Sequence edits in a minibinder designed against a Zobellviridae coil containing protein

The target was a coil containing protein from unclassified Zobellviridae, possibly a single domain of it.

Target sequence: MSTVYILNRTRLIGENLEMHTRSTQAVCTELDIAHREMMERVADEIGRLARKGAREIYTTPLASNGNGIVIHYDDDEGVPMECYYQISTRELISE

Starting binder: MTEEEKKAILDYLGYVFNAFSEERKKKALEFVDKNFPGNKDKLENVDNVKPEDAEKLLQAVKDFFDSLAEEARQ

A model of the two together, with the target as the first chain:
Amino acid sequence: MSTVYILNRTRLIGENLEMHTRSTQAVCTELDIAHREMMERVADEIGRLARKGAREIYTTPLASNGNGIVIHYDDDEGVPMECYYQISTRELISE
Amino acid sequence: MTEEEKKAILDYLGYVFNAFSEERKKKALEFVDKNFPGNKDKLENVDNVKPEDAEKLLQAVKDFFDSLAEEARQ
Repeated sequence: MSTVYILNRTRLIGENLEMHTRSTQAVCTELDIAHREMMERVADEIGRLARKGAREIYTTPLASNGNGIVIHYDDDEGVPMECYYQISTRELISE
Repeated sequence: MTEEEKKAILDYLGYVFNAFSEERKKKALEFVDKNFPGNKDKLENVDNVKPEDAEKLLQAVKDFFDSLAEEARQ
């Protein structure tokens, strides 16, 4: 049995949560590796959003333990948006 | 990088560093001082960092996290 750390991304569309997507970005064997993956992907997402015309981009903690971060921004039409990354822990079941 | 991207990245890196435990702050500053000479003060005071330095500072933080991940594998 071993512990894995799963980095997920959730993109929310406007104030209507019905139009959000969630996808797994990485599965890591060490928490520090998951933290690295999160940092790099948050930085990459900030860059993507800025190039697409997003404004007022900033980040806040999703949880106090450093395992989550929220990117806040206004899209190119001024609509407030969020994209967040979260690390969760799972146990791999093996014989 | 665009100018908006540079501004947002620097803001994010400031947040990341300030969210570190005191122990991790110490390690990060030592790492940057050793491996990115002349850039330690930039990490401590991101508000004064010129946009042209955003990519280098991001790389320094990425490399710091790589060093932590390597220690975790050992």

All structures and effects on binding were predicted by computation, and none was measured by experiment.

(1) With E4→K, the complex was predicted to be far more tightly bound than with the starting binder. E4, in the binder's first helix, had only grazed target residues A54 to I57, among them the acidic E56. Lysine formed a salt bridge with E56, so the gain plausibly came from turning like charges into an attractive pair. The pose also shifted: binder A8 gained contact with target Y58 and a hydrogen bond to the backbone of T59, while binder Y12 reached M38. The edit was kept.

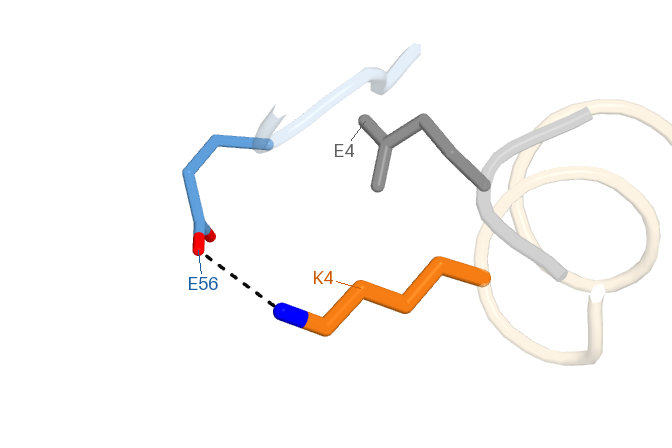
E4→K beside target E56, with the old binder laid onto the new pose, the old side chain in gray, the new one in orange and the target's residues in blue. Each close-up shows one of several predicted models, with close polar atoms joined by dashes; the text goes by what most predictions agree on, which may be fewer bonds.

(2) Carrying A19→M + F65→Y + L68→I, the binder was greatly impaired in predicted binding relative to the best design so far. In the first helix, methionine at 19 extended alanine's contact with target N65 to G66. In the fourth, Y65 still lay against target D32, H35, R36 and M39, and I68 against D32. Binder Y15 gained a hydrogen bond to the backbone of target A63, but the contacts just acquired by A8 and Y12 disappeared. The first helix may have been displaced, although no single edit could be blamed. All three were discarded.

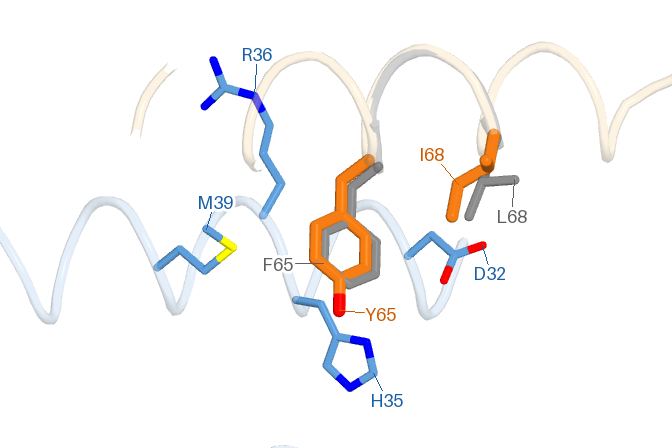
F65→Y and L68→I with target D32, H35, R36 and M39.

(3) Between D11→N + Y12→L + Y15→N and the best design so far, the predicted advantage in binding went to the mutant. All three positions lay in the first helix. D11 had scarcely reached T59, on a target strand, whereas N11 hydrogen bonded to both its backbone and its side chain and touched Y58. N15 also bonded to T59 in both ways, giving up tyrosine's packing against T60, P61 and I69. An asparagine amide can both donate and accept hydrogen bonds, which suits an exposed strand edge. At 12, leucine left M38 and M39, retained V42 and I69, and added A43, I46 and T59, a largely nonpolar patch between the target's helix and strands. Binder A8 and I9 came to rest on I46, while the K4 salt bridge was lost. The three edits were carried forward together, their separate contributions unknown.

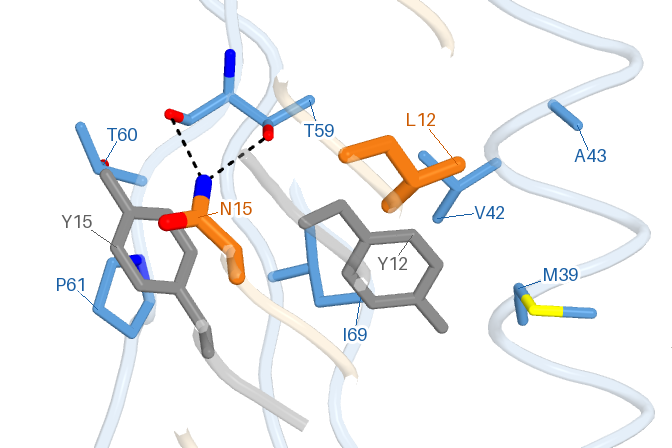
Y12→L and Y15→N with target M39, V42, A43, T59, T60, P61 and I69.

(4) With E5→L + L58→V + V61→M, the complex seemed more loosely bound in the prediction than with the best design so far. Position 5 in the first helix moved from target G47 to I46, and binder A8 lost its own contact with I46. In the fourth helix, M61 touched target M39 as valine had, but the shorter V58 no longer reached it. Thinner nonpolar packing around M39 and I46 may have accounted for the decline. The mutant was not retained.

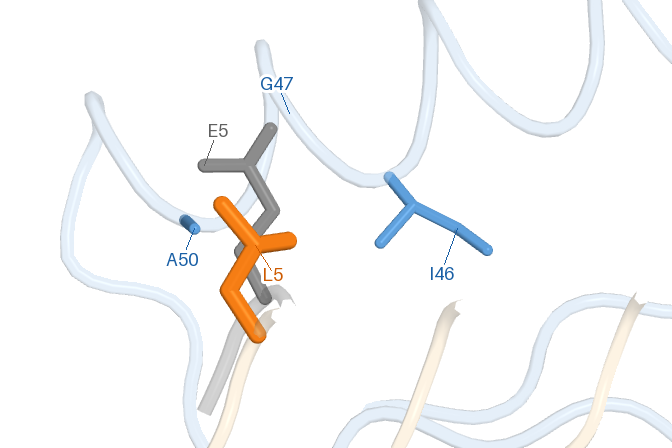
E5→L with target I46, G47 and A50.

(5) Carrying F65→R, the binder was severely impaired in modelled binding compared with the best design so far, and could not be placed reliably on the target. The phenylalanine, in the fourth helix, had covered H35, R36 and M39 on the target's helix. Arginine would remove that flat hydrophobic surface and bring a positive charge close to R36, and either might explain the loss. F65 stayed.

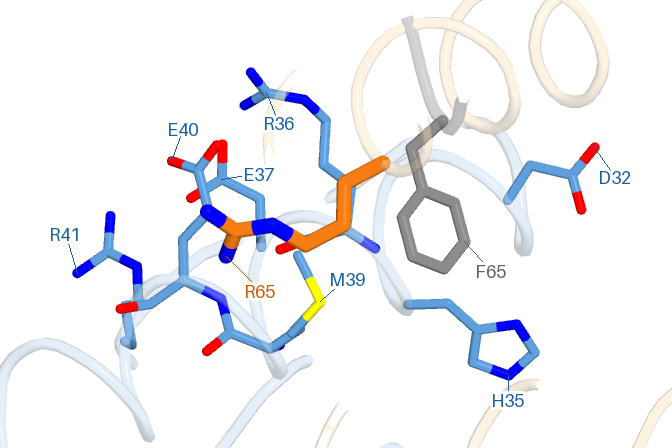
F65→R laid onto the earlier design's pose, with target D32, H35, R36, M39 and E40 among the residues drawn.

(6) Set against E5→D + N11→D + V16→D, the best design so far held a large advantage in computed binding. The mutant had no dependable pose. Along the first helix, E5 had touched target G47, N11 had hydrogen bonded to T59, and V16 had packed against M39. Aspartate lacks asparagine's side-chain hydrogen bond donor, and at 16 it would press a charge against a methionine. Both were plausible costs, but neither was isolated, and the edits were dropped.

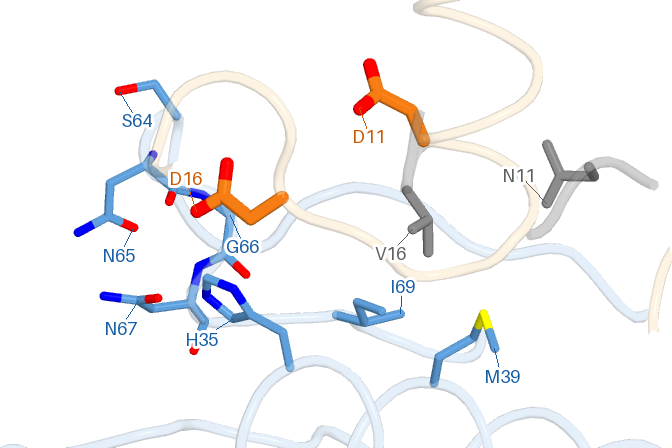
N11→D and V16→D laid onto the earlier design's pose, with target H35, M39 and I69 among the residues drawn.

(7) With L68→V, the modelled complex seemed about as tightly bound as that of the best design so far. Leucine in the fourth helix had made only glancing contact with target D32, and valine packed against it. An aliphatic group has little to gain beside a carboxylate, which may be why the difference hardly mattered. L68 was retained.

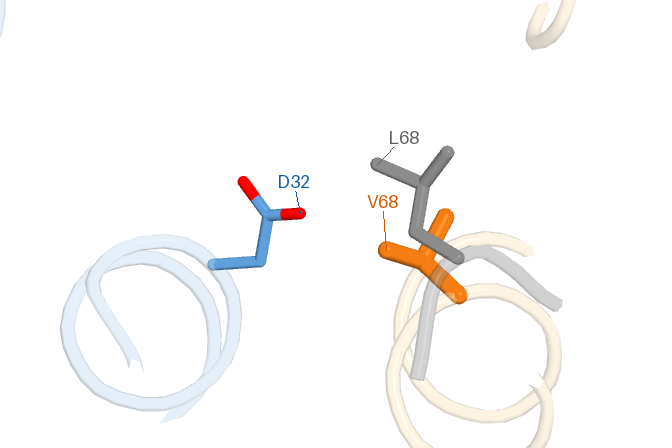
L68→V beside target D32.

(8) Carrying L13→I, the binder was essentially unchanged in predicted binding from the best design so far. Both isomers only brushed target M39 from the first helix. Elsewhere, binder K62 and D66 gained packing against target R36, while N11 lost Y58 and L12 lost I46 and T59. These shifts may have offset one another, and the edit was not adopted.

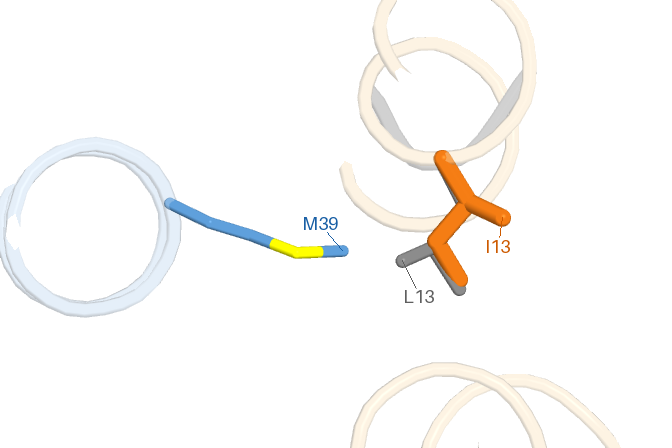
L13→I beside target M39.

(9) In the comparison of L12→K with the best design so far, predicted binding strongly favored the latter. Leucine had nestled among target V42, A43, I46, T59 and I69, whereas the lysine mutant yielded no trustworthy pose. The likely reason was the cost of burying a charged amine in a mostly hydrophobic site with no acidic partner. Leucine was kept.

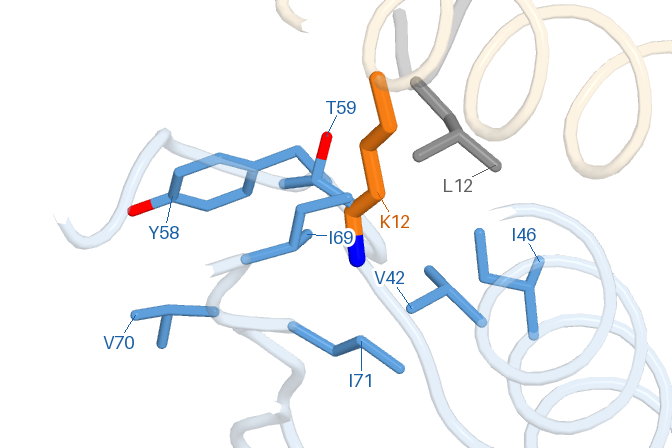
L12→K laid onto the earlier design's pose, with target V42, I46, T59 and I69 among the residues drawn.

(10) With L12→F + R24→E + K62→L, the complex was predicted to be about as tightly bound as with the best design so far. F12 kept all of leucine's partners and added target M39, so the site could evidently hold an aromatic ring. Reversing the charge at 24, in the second helix, removed a salt bridge to target D32 and a hydrogen bond to H35. L62, in the fourth helix, touched M39 and E40 as lysine had. Gains and losses could have cancelled, and none of the edits was carried forward.

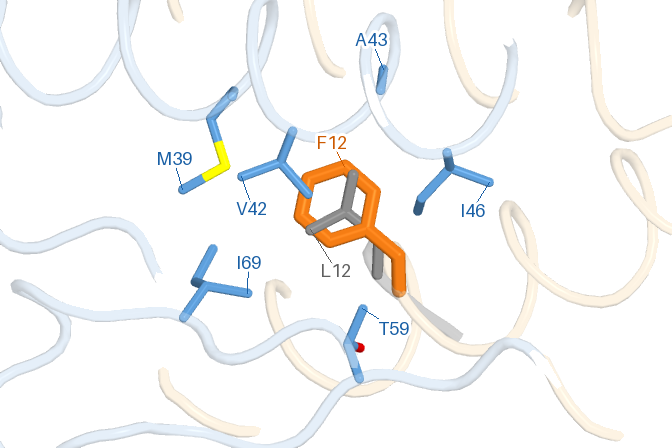
L12→F with target M39, V42, A43, I46, T59 and I69.

(11) Carrying V16→L, the binder showed no clear change in computed binding relative to the best design so far. The longer side chain remained on target M39 and also reached I69, but binder V61 lost its contact with M39. Packing seemed to be redistributed more than improved, and V16 stayed.

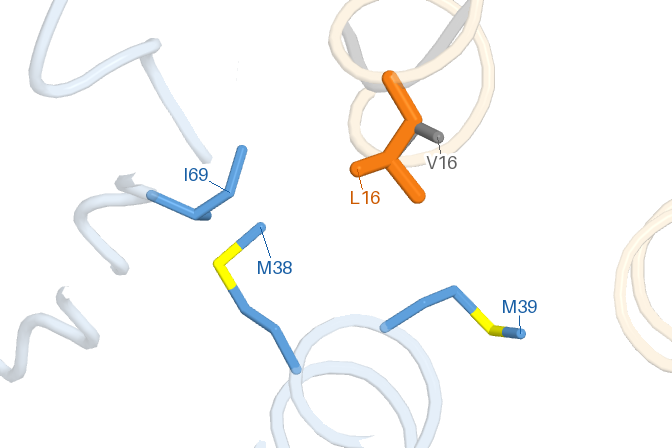
V16→L with target M38, M39 and I69.

(12) When K62→A was compared with the best design so far, the predicted advantage in binding lay with the mutant. Lysine had rested on target M39 and E40 without forming a salt bridge, whereas alanine touched R36. Binder D66 also packed against R36, and R73 formed a salt bridge with target E30, although L12 lost I46 and T59 and R24 lost its hydrogen bond to H35. A small side chain may have let the fourth helix settle more favorably against the target. This would fit the lack of gain with leucine at 62, though that edit had not been tested alone. A62 was carried forward.

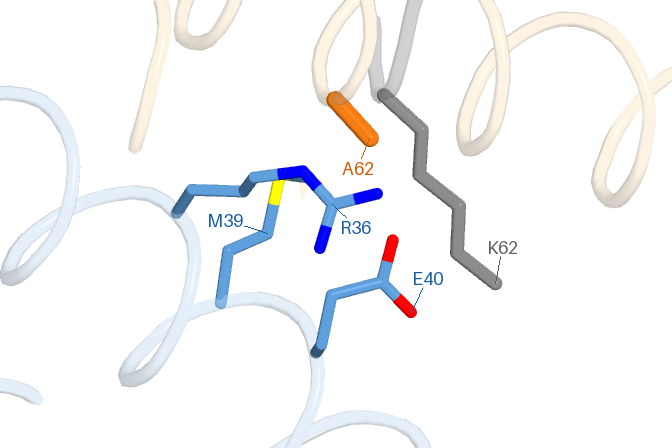
K62→A with target R36, M39 and E40.

(13) With F65→Y, the complex seemed just about as tightly bound in the model as with the best design so far. Tyrosine preserved the ring's packing against target H35, R36 and M39 and additionally touched D32. Its tolerance here suggested that the loss in mutant 2 had involved the other edits, although the surrounding sequence had since changed. F65 was retained.

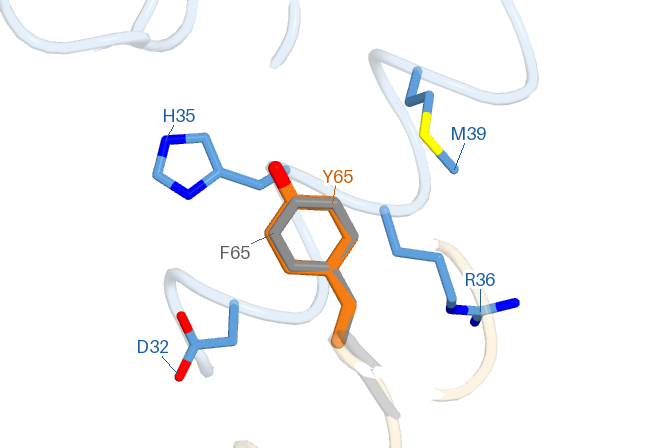
F65→Y with target D32, H35, R36 and M39.

(14) Carrying A8→M + N11→H + L12→Y, the binder was heavily impaired in predicted binding relative to the best design so far, and its placement became uncertain. A8 had fitted against target I46 and I57, N11 had bonded to T59, and L12 had packed against V42, A43 and I69. Enlarging all three may have crowded this face of the first helix. Tyrosine at 12 had been accommodated in the starting binder, so it could not be assumed to be the sole cause. The edits were discarded.

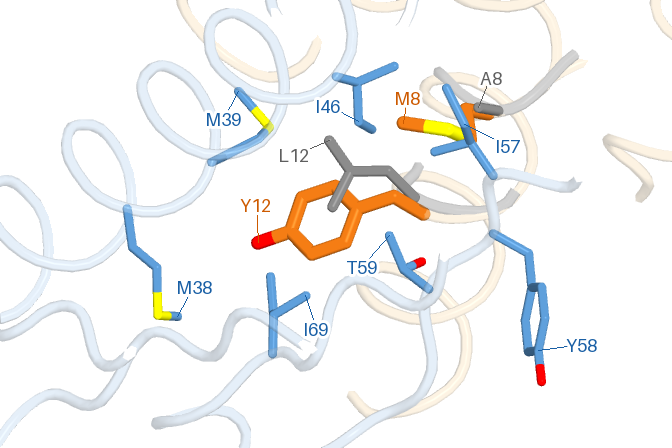
L12→Y and A8→M laid onto the earlier design's pose, with target M38, M39, I46, I57, Y58, T59 and I69.

(15) Between E5→F + R24→K + D66→Y and the best design so far, computed binding favored the existing design by a wide margin. No reliable pose emerged for the mutant. E5 had lain against target G47 and A50, where a rigid ring might fit poorly. R24 had formed a salt bridge with target D32, and D66 another with R36. Lysine conserved the charge at 24, but tyrosine at 66 could not preserve an ion pair. The cause remained unresolved, and the mutant was set aside.

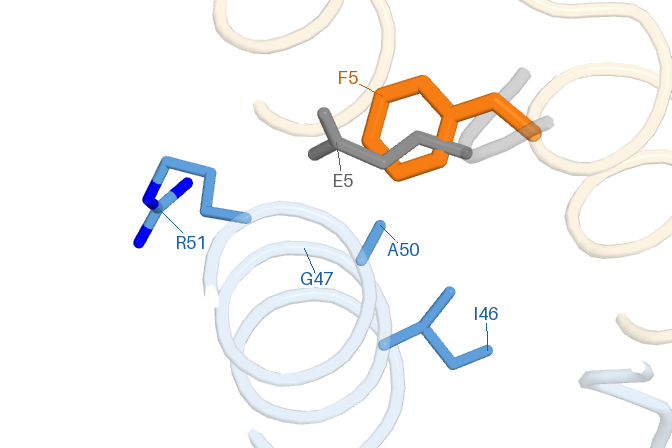
E5→F with target I46, G47, A50 and R51.

(16) With R73→A, the complex was predicted to be about as tightly bound as with the best design so far. Near the end of the fourth helix, arginine had formed a salt bridge with E30 in a target loop, while alanine made no lasting contact. This peripheral ion pair apparently contributed little, perhaps because water competed for both charges. R73 stayed.

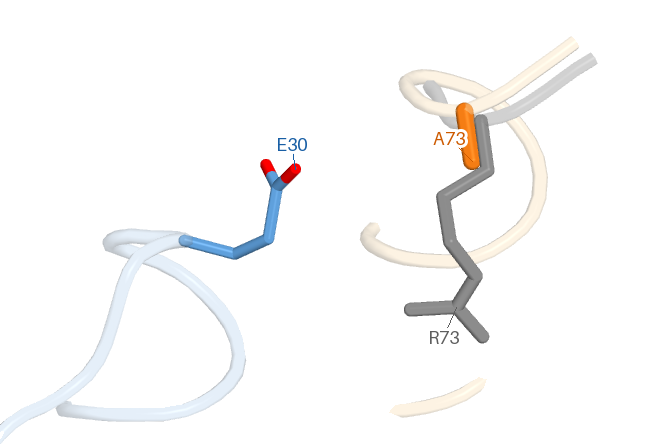
R73→A beside target E30.

The best design overall was mutant 12, which carried E4→K + D11→N + Y12→L + Y15→N + K62→A. It had a confidently modelled interface and was predicted to bind far better than the starting binder.

Final binder: MTEKEKKAILNLLGNVFNAFSEERKKKALEFVDKNFPGNKDKLENVDNVKPEDAEKLLQAVADFFDSLAEEARQ

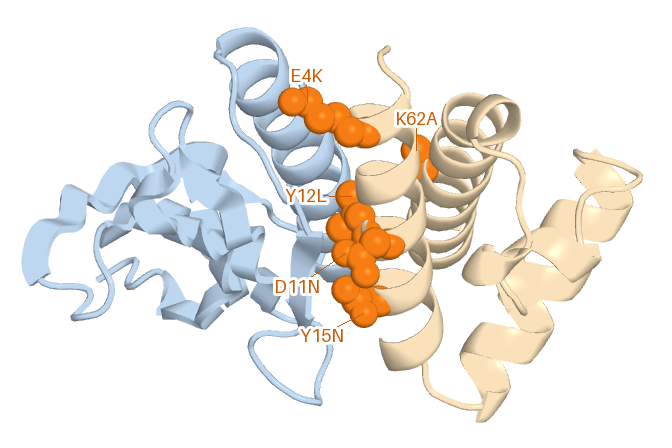
The whole final complex, with the target in pale blue, the binder in pale orange and the side chains that differ from the start as orange spheres.

The predictions favored a binder whose first and fourth helices covered the target's nonpolar surface while hydrogen bonding to its strand. The first helix did best with a hydrophobic residue at 12 against target V42, A43 and I69, and with asparagines at 11 and 15 beside T59, although these three were introduced together. Lysine was favored over glutamate at 4, even though its salt bridge with E56 did not persist. The fourth helix called for an aromatic ring at 65 over target H35, R36 and M39, and for a small residue at 62. Nonpolar side chains at binder positions 16, 58 and 61 completed the cover of M39. Binder R24 and D66 complemented target D32 and R36, though their individual worth was not established, while positions 13, 68 and 73 tolerated the edits tried. The clearest things to avoid were positive charges at 12 and 65. Combined edits also cautioned against adding several aspartates to the first helix, or enlarging positions 8, 11 and 12 at once.